Scientist: The target is a DUF922 domain-containing protein from Hymenobacter: MRITWPEILLIALCATGPAAAQQVKLPAGAIRWSANRPLTVADFKGRPKTSDGHAALTSANINTGATCHANVFSGTAQASFDPATSWVRDPARMTPALLRHEQLHFDIAEVYARRLRQQLGALRVACDQLGTTFDRVSQAAYSAWQQAEDAYDRDTNHGLLHERQAQWEAQVQQQLRELAPFAEKDA

The starting design is a 64-residue minibinder: MVSYKVEKEGNLLIIRFYDEEGKLLKEIILDEEDPDNINITFYSYDLLEEIKELLKEIEKEYLK

Co-folded model of the target and the binder:
Amino acid sequence: MRITWPEILLIALCATGPAAAQQVKLPAGAIRWSANRPLTVADFKGRPKTSDGHAALTSANINTGATCHANVFSGTAQASFDPATSWVRDPARMTPALLRHEQLHFDIAEVYARRLRQQLGALRVACDQLGTTFDRVSQAAYSAWQQAEDAYDRDTNHGLLHERQAQWEAQVQQQLRELAPFAEKDA
Amino acid sequence: MVSYKVEKEGNLLIIRFYDEEGKLLKEIILDEEDPDNINITFYSYDLLEEIKELLKEIEKEYLK
Repeated sequence: MRITWPEILLIALCATGPAAAQQVKLPAGAIRWSANRPLTVADFKGRPKTSDGHAALTSANINTGATCHANVFSGTAQASFDPATSWVRDPARMTPALLRHEQLHFDIAEVYARRLRQQLGALRVACDQLGTTFDRVSQAAYSAWQQAEDAYDRDTNHGLLHERQAQWEAQVQQQLRELAPFAEKDA
Repeated sequence: MVSYKVEKEGNLLIIRFYDEEGKLLKEIILDEEDPDNINITFYSYDLLEEIKELLKEIEKEYLK
């Protein structure tokens, strides 16, 4: 079968099993999620919007990558935090509870990054479908993550409902423990 | 509105997509001598449908 560049851009080819994953390159200044590196108030370097009534904003992302080289597919995902676009309205009044609420936004991103690593590691697709499959799996993971973020803030009223907040904290910690096999190996 | 750059480094064709503020959204690296050597990186999931439409134009202009 002849493979043309249009098919490569739409459908990537990988005919062999996975190789060692390449680490996703993060934007400059981004903080990689790590159980050993909790966020601090100093990490929130952005400016709050005047029209936004919230006490803080966590700007997190899931950065993903895929390679197919010499018939070897490798997929990666990395939860990251952007200090430049994350902010706290009044740093002097940031309570430990508010910081835990913002930290959980980042922890939720790691849950979904681990789920995506699991999905990418299980892919067994023809190389001519890799690009389409990678895009679809990554987009679905991103959508599920955004729905979880919305549900988290809605259910906790942005952390103000302390019992609901504690329930979410326990649930997310449980999910991270269950997904421990999919933690980044160099974290 | 998405912009893009197509650059060639040796045998590699490097395609990068940016938002209006210059933020890198997606990078695709293709090997013109090895179709199995493909690298795709998402930096953001913003504007995915616009990127997909631009890929159709890039395919016509640079890959045929």

Where do they meet?

Colleague: The binder's fourth strand pairs with the target's N61–H69 strand, between the target's Q22–K25 loop and its helical face around F134. All structures and binding effects here are computed, not measured.

Scientist: On that binder strand, I40 and F42 both rest against target F134. How would you categorise I40K with F42V?

Colleague: Affinity-reducing, by prediction. No reliable binding mode emerges. Putting a charge beside a hydrophobic ring is probably costly, though valine may contribute.

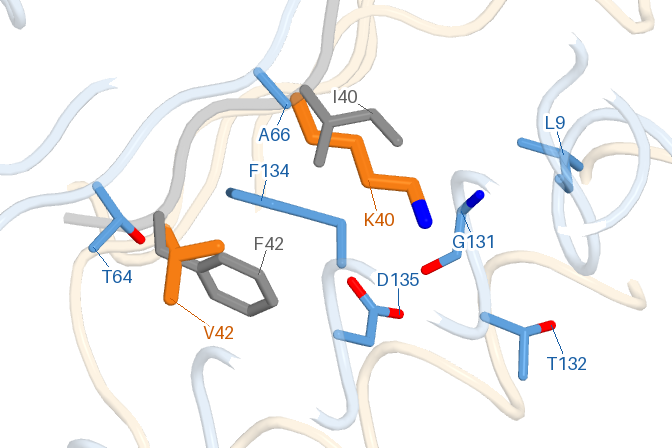
I40K and F42V overlaid on the earlier pose near target A66 and F134, with old side chains gray, new ones orange and target residues blue. Throughout, dashed lines are the polar contacts of just the one model drawn; a bond that most other predictions lack is treated as absent in the text.

Scientist: Binder D36 and I38 make backbone hydrogen bonds to target H69 and C68. Should I prioritize D36R with I38N?

Colleague: No, predicted binding falls, and the docking becomes uncertain. Asparagine suits strands less well than isoleucine, which may loosen the pairing.

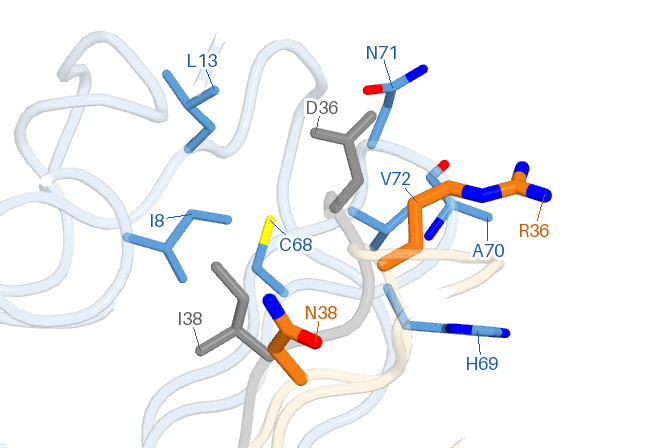
D36R and I38N overlaid on the earlier pose near target C68 and H69.

Scientist: Next, D36E with Y45S. The loop tyrosine hydrogen-bonds to target T64 and leans on S138 and Y142. Does this mutant gain or lose affinity?

Colleague: It is predicted to lose affinity, with no trustworthy complex. Serine presumably cannot span strand and helix as the ring does.

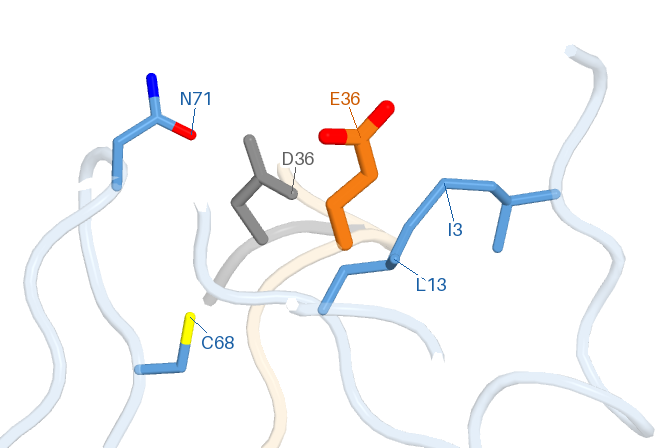
D36E overlaid on the earlier pose near target C68 and N71.

Scientist: How about F42S with L48Q? They replace side chains touching target F134 and Q139, respectively.

Colleague: Affinity-neutral in the model. The binder repositions, S42 keeps the backbone bond to target T64 but loses F134, and Q48 hydrogen-bonds to Q139. Either the ring is dispensable or the new bond compensates.

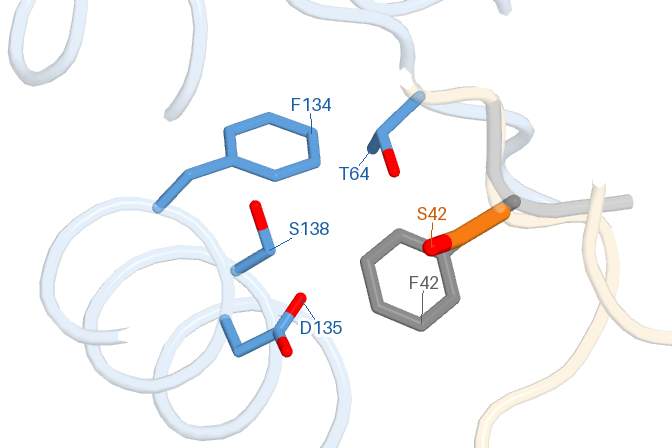
F42S beside target T64 and F134.

Scientist: Is N39T with L48F a priority? N39 hydrogen-bonds to target Q22 and touches T67, while L48, on the binder's helix, meets Q139.

Colleague: Yes, predicted binding rises greatly, making this the current lead. T39 keeps only target T67, while F48 covers D135 and Q139. As the binder resettles, its D36 backbone bonds to target A70, I40 reaches L130, and Y45 bonds to S138. Threonine's strand preference and phenylalanine's broader surface could both help.

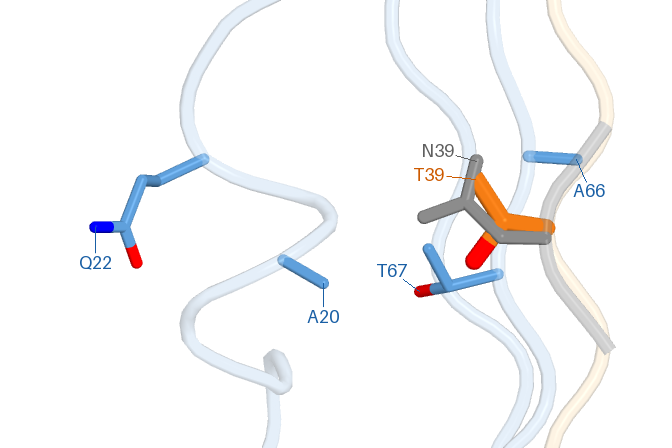
N39T beside target Q22 and T67.

Scientist: Binder K26, on the third strand, forms a salt bridge with target D135, and Y45 bonds to T64 and S138. What do K26N and Y45H do to affinity?

Colleague: The prediction is a large loss, without a dependable pose. Asparagine lacks the charge and histidine offers a smaller, more polar ring; either could be responsible.

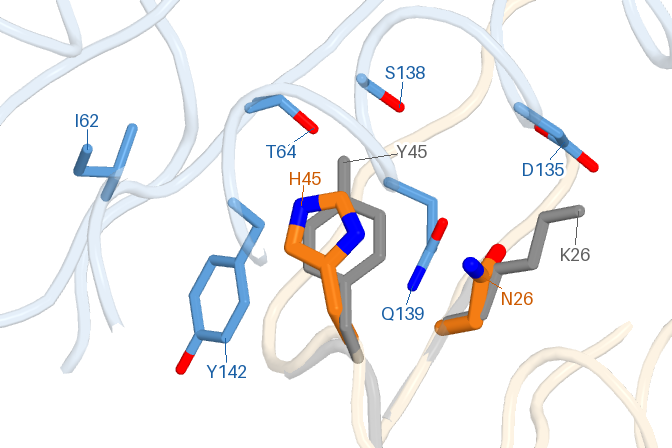
K26N and Y45H overlaid on the earlier pose near target D135, S138 and Y142.

Scientist: Categorise F42Q with Y45F. In the current lead, F42 touches target F134 and D135, and Y45 adds helix packing to its hydrogen bonds.

Colleague: Predicted to be affinity-neutral. In an adjusted pose, Q42 keeps its backbone bond and still touches target F134. F45 loses the hydrogen bonds but lies against T64, S138, Q139 and Y142, suggesting the ring matters more than the hydroxyl.

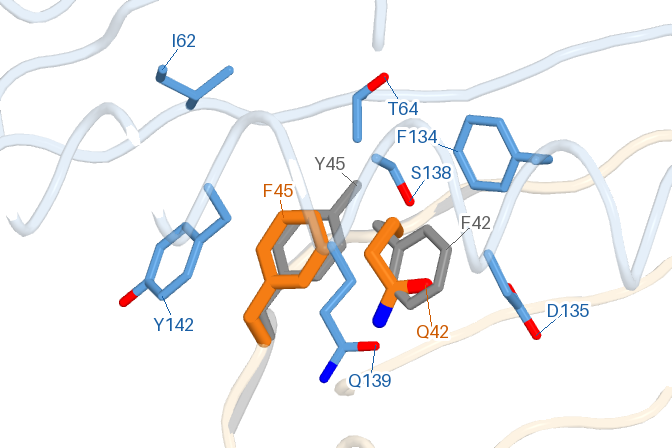
F42Q and Y45F near target T64, F134 and Y142, with the old binder overlaid on the new pose.

Scientist: Should I prioritize N37L with T41H? On the pairing strand, N37 rests against target H69, and T41 only grazes V24, T64 and G65.

Colleague: Yes, expected binding rises, and this becomes the current lead. L37 stays against target H69, while H41 makes only glancing contacts. Binder D34 gains a hydrogen bond to H69, though T39 loses its packing against T67. Leucine may suit the histidine ring better, but neither substitution is isolated.

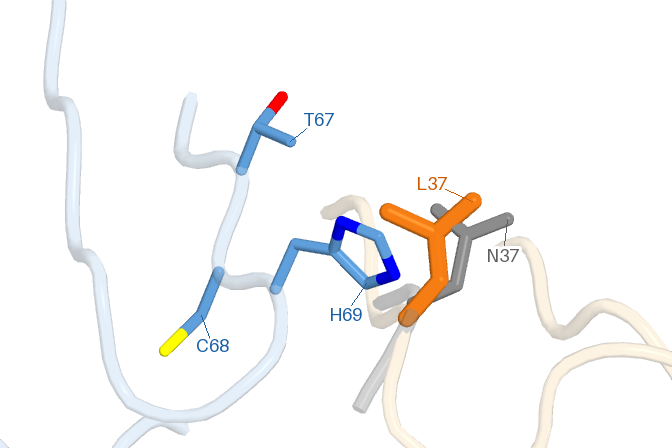
N37L beside target T67, C68 and H69.

Scientist: Now H41Y with K52R. H41 skims target K25, T64 and G65; K52, on the binder's helix, has no lasting contact. Gain or loss?

Colleague: A predicted gain, so this is the current lead. Y41 nestles against target Q22, V24, K25 and G65, while R52 remains unengaged. The larger ring probably helps by filling the space beside the target's loop.

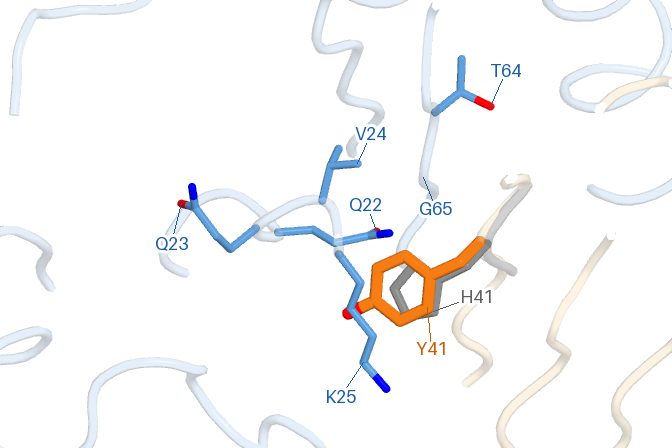
H41Y among target Q22, V24, K25 and G65.

Scientist: Which category fits L12Y with F48R? Binder L12, on the second strand, has no stable target contact; F48 covers target D135 and Q139.

Colleague: Strongly affinity-reducing, as modelled. Neither new residue holds onto the target. The binder moves, losing its K26 salt bridge and Y45's bond to target S138. Despite the nearby aspartate, flexible, charged arginine seems a poor replacement for the ring.

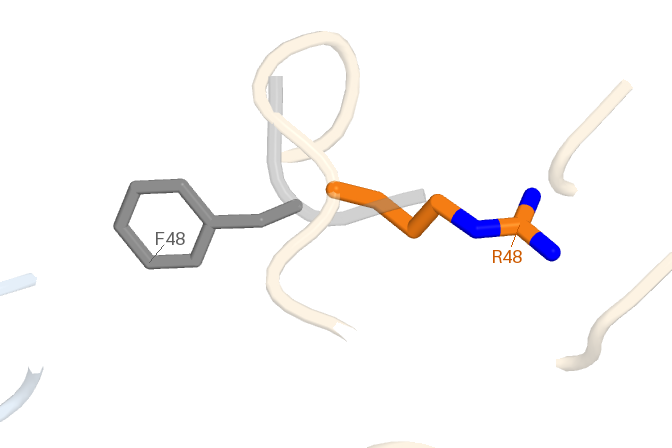
F48R, with the old binder overlaid on the new pose and no target residue close enough to draw.

Scientist: Is E9K with D36P worth prioritizing? E9, on the binder's first strand, has no regular partner, and D36 makes its backbone bond to target A70.

Colleague: Not particularly; predicted binding is about the same. K9 stays unengaged. Proline, lacking an amide hydrogen, loses that bond, and binder D34 releases target H69. However, binder P35 picks up H69 and A70, and T39 regains T67, which may compensate. The current lead stays.

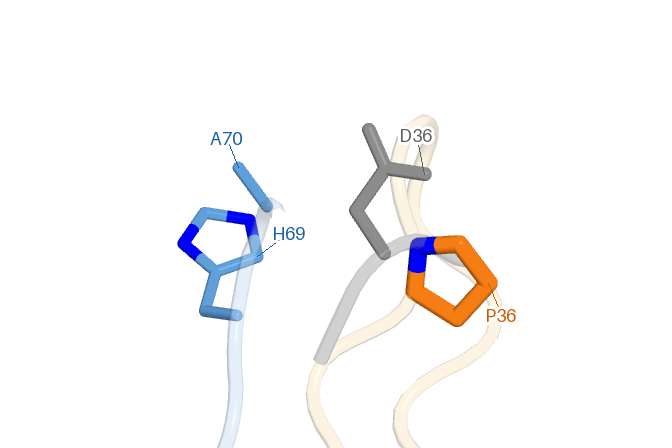
D36P beside target H69 and A70.

Scientist: What happens to affinity with Y41L and Y43K? Y41 fits against the target's loop; Y43 leans on target K25 and bonds through its backbone to N61.

Colleague: It drops sharply in the prediction, with no convincing arrangement. Both rings disappear, and the new lysine might repel target K25.

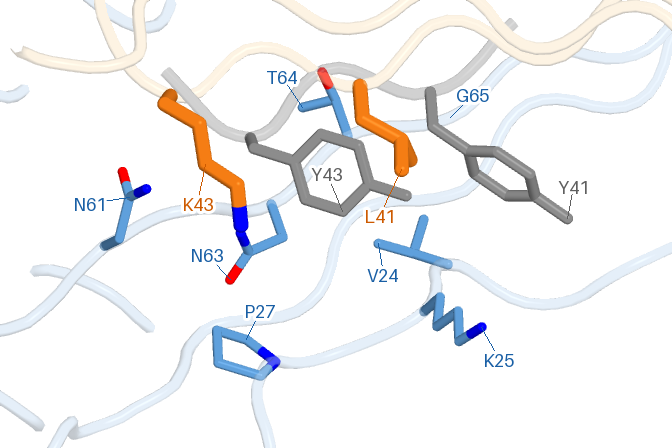
Y41L and Y43K near target V24, K25 and N61.

Scientist: Categorise L12H with Y43Q, again replacing the unengaged leucine and the tyrosine against target K25.

Colleague: Affinity-neutral, by prediction. H12 finds no partner. Q43 keeps the bond to target N61 and adds hydrogen bonds to N63 and the K25 backbone. Polar contacts apparently can replace this ring's packing.

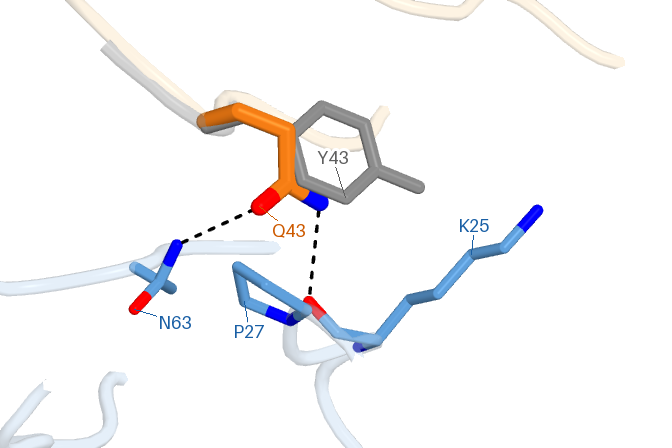
Y43Q near target K25 and N63.

Scientist: Should I prioritize L37M with T39N? L37 lies against target H69, while T39 only brushes Q22, A66 and T67.

Colleague: No, computed binding falls. M37 still meets target H69 and N39 touches T67, but the binder shifts and its D34 stops packing against H69. Those contacts explain little; losing threonine's strand preference may matter.

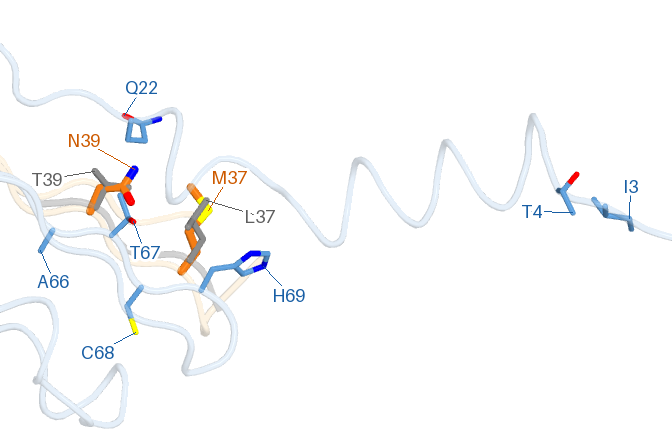
L37M and T39N near target T67 and H69.

Scientist: Does I40L with Y41L gain or lose affinity? I40 pairs with target A66 and touches L130 and F134; Y41 faces the target's loop.

Colleague: It loses heavily in the model, with no credible docking. Y41L now appears in two large losses, but never alone, and earlier leads dock with little contact there. Replacing isoleucine's beta-branched shape may also disturb the strand.

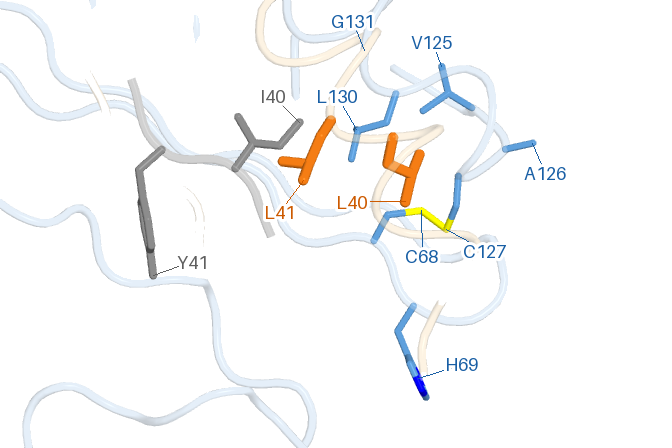
I40L and Y41L overlaid on the earlier pose near target C68 and L130.

Scientist: Which design comes out best overall?

Colleague: The current lead, carrying N37L, N39T, T41Y, L48F and K52R. Its modelled interface is confident, and its predicted binding far exceeds the start's: MVSYKVEKEGNLLIIRFYDEEGKLLKEIILDEEDPDLITIYFYSYDLFEEIRELLKEIEKEYLK

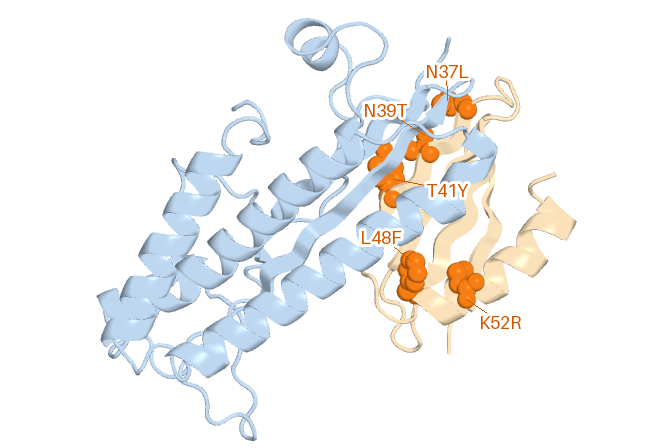
The final complex, with the target pale blue, the binder pale orange and side chains differing from the start as orange spheres.

Scientist: So what does this target want from a binder?

Colleague: The predictions favor backbone pairing of binder positions 38, 40 and 42 with target C68, A66 and T64, with isoleucines at 38 and 40 against the target helix. They favor leucine at 37 beside target H69, threonine at 39, and tyrosine at 41 against the Q22–K25 loop. Along the target helix, they favor tyrosine or phenylalanine at 45, phenylalanine at 48, and K26 opposite D135. Positions 42 and 43 appear to accept glutamine.

They argue against positive charge at 40, 43 or 48, smaller polar residues at 45, asparagine at 26 or 38, and leucine at 40 or 41. Every substitution comes paired with another, so each preference remains an inference.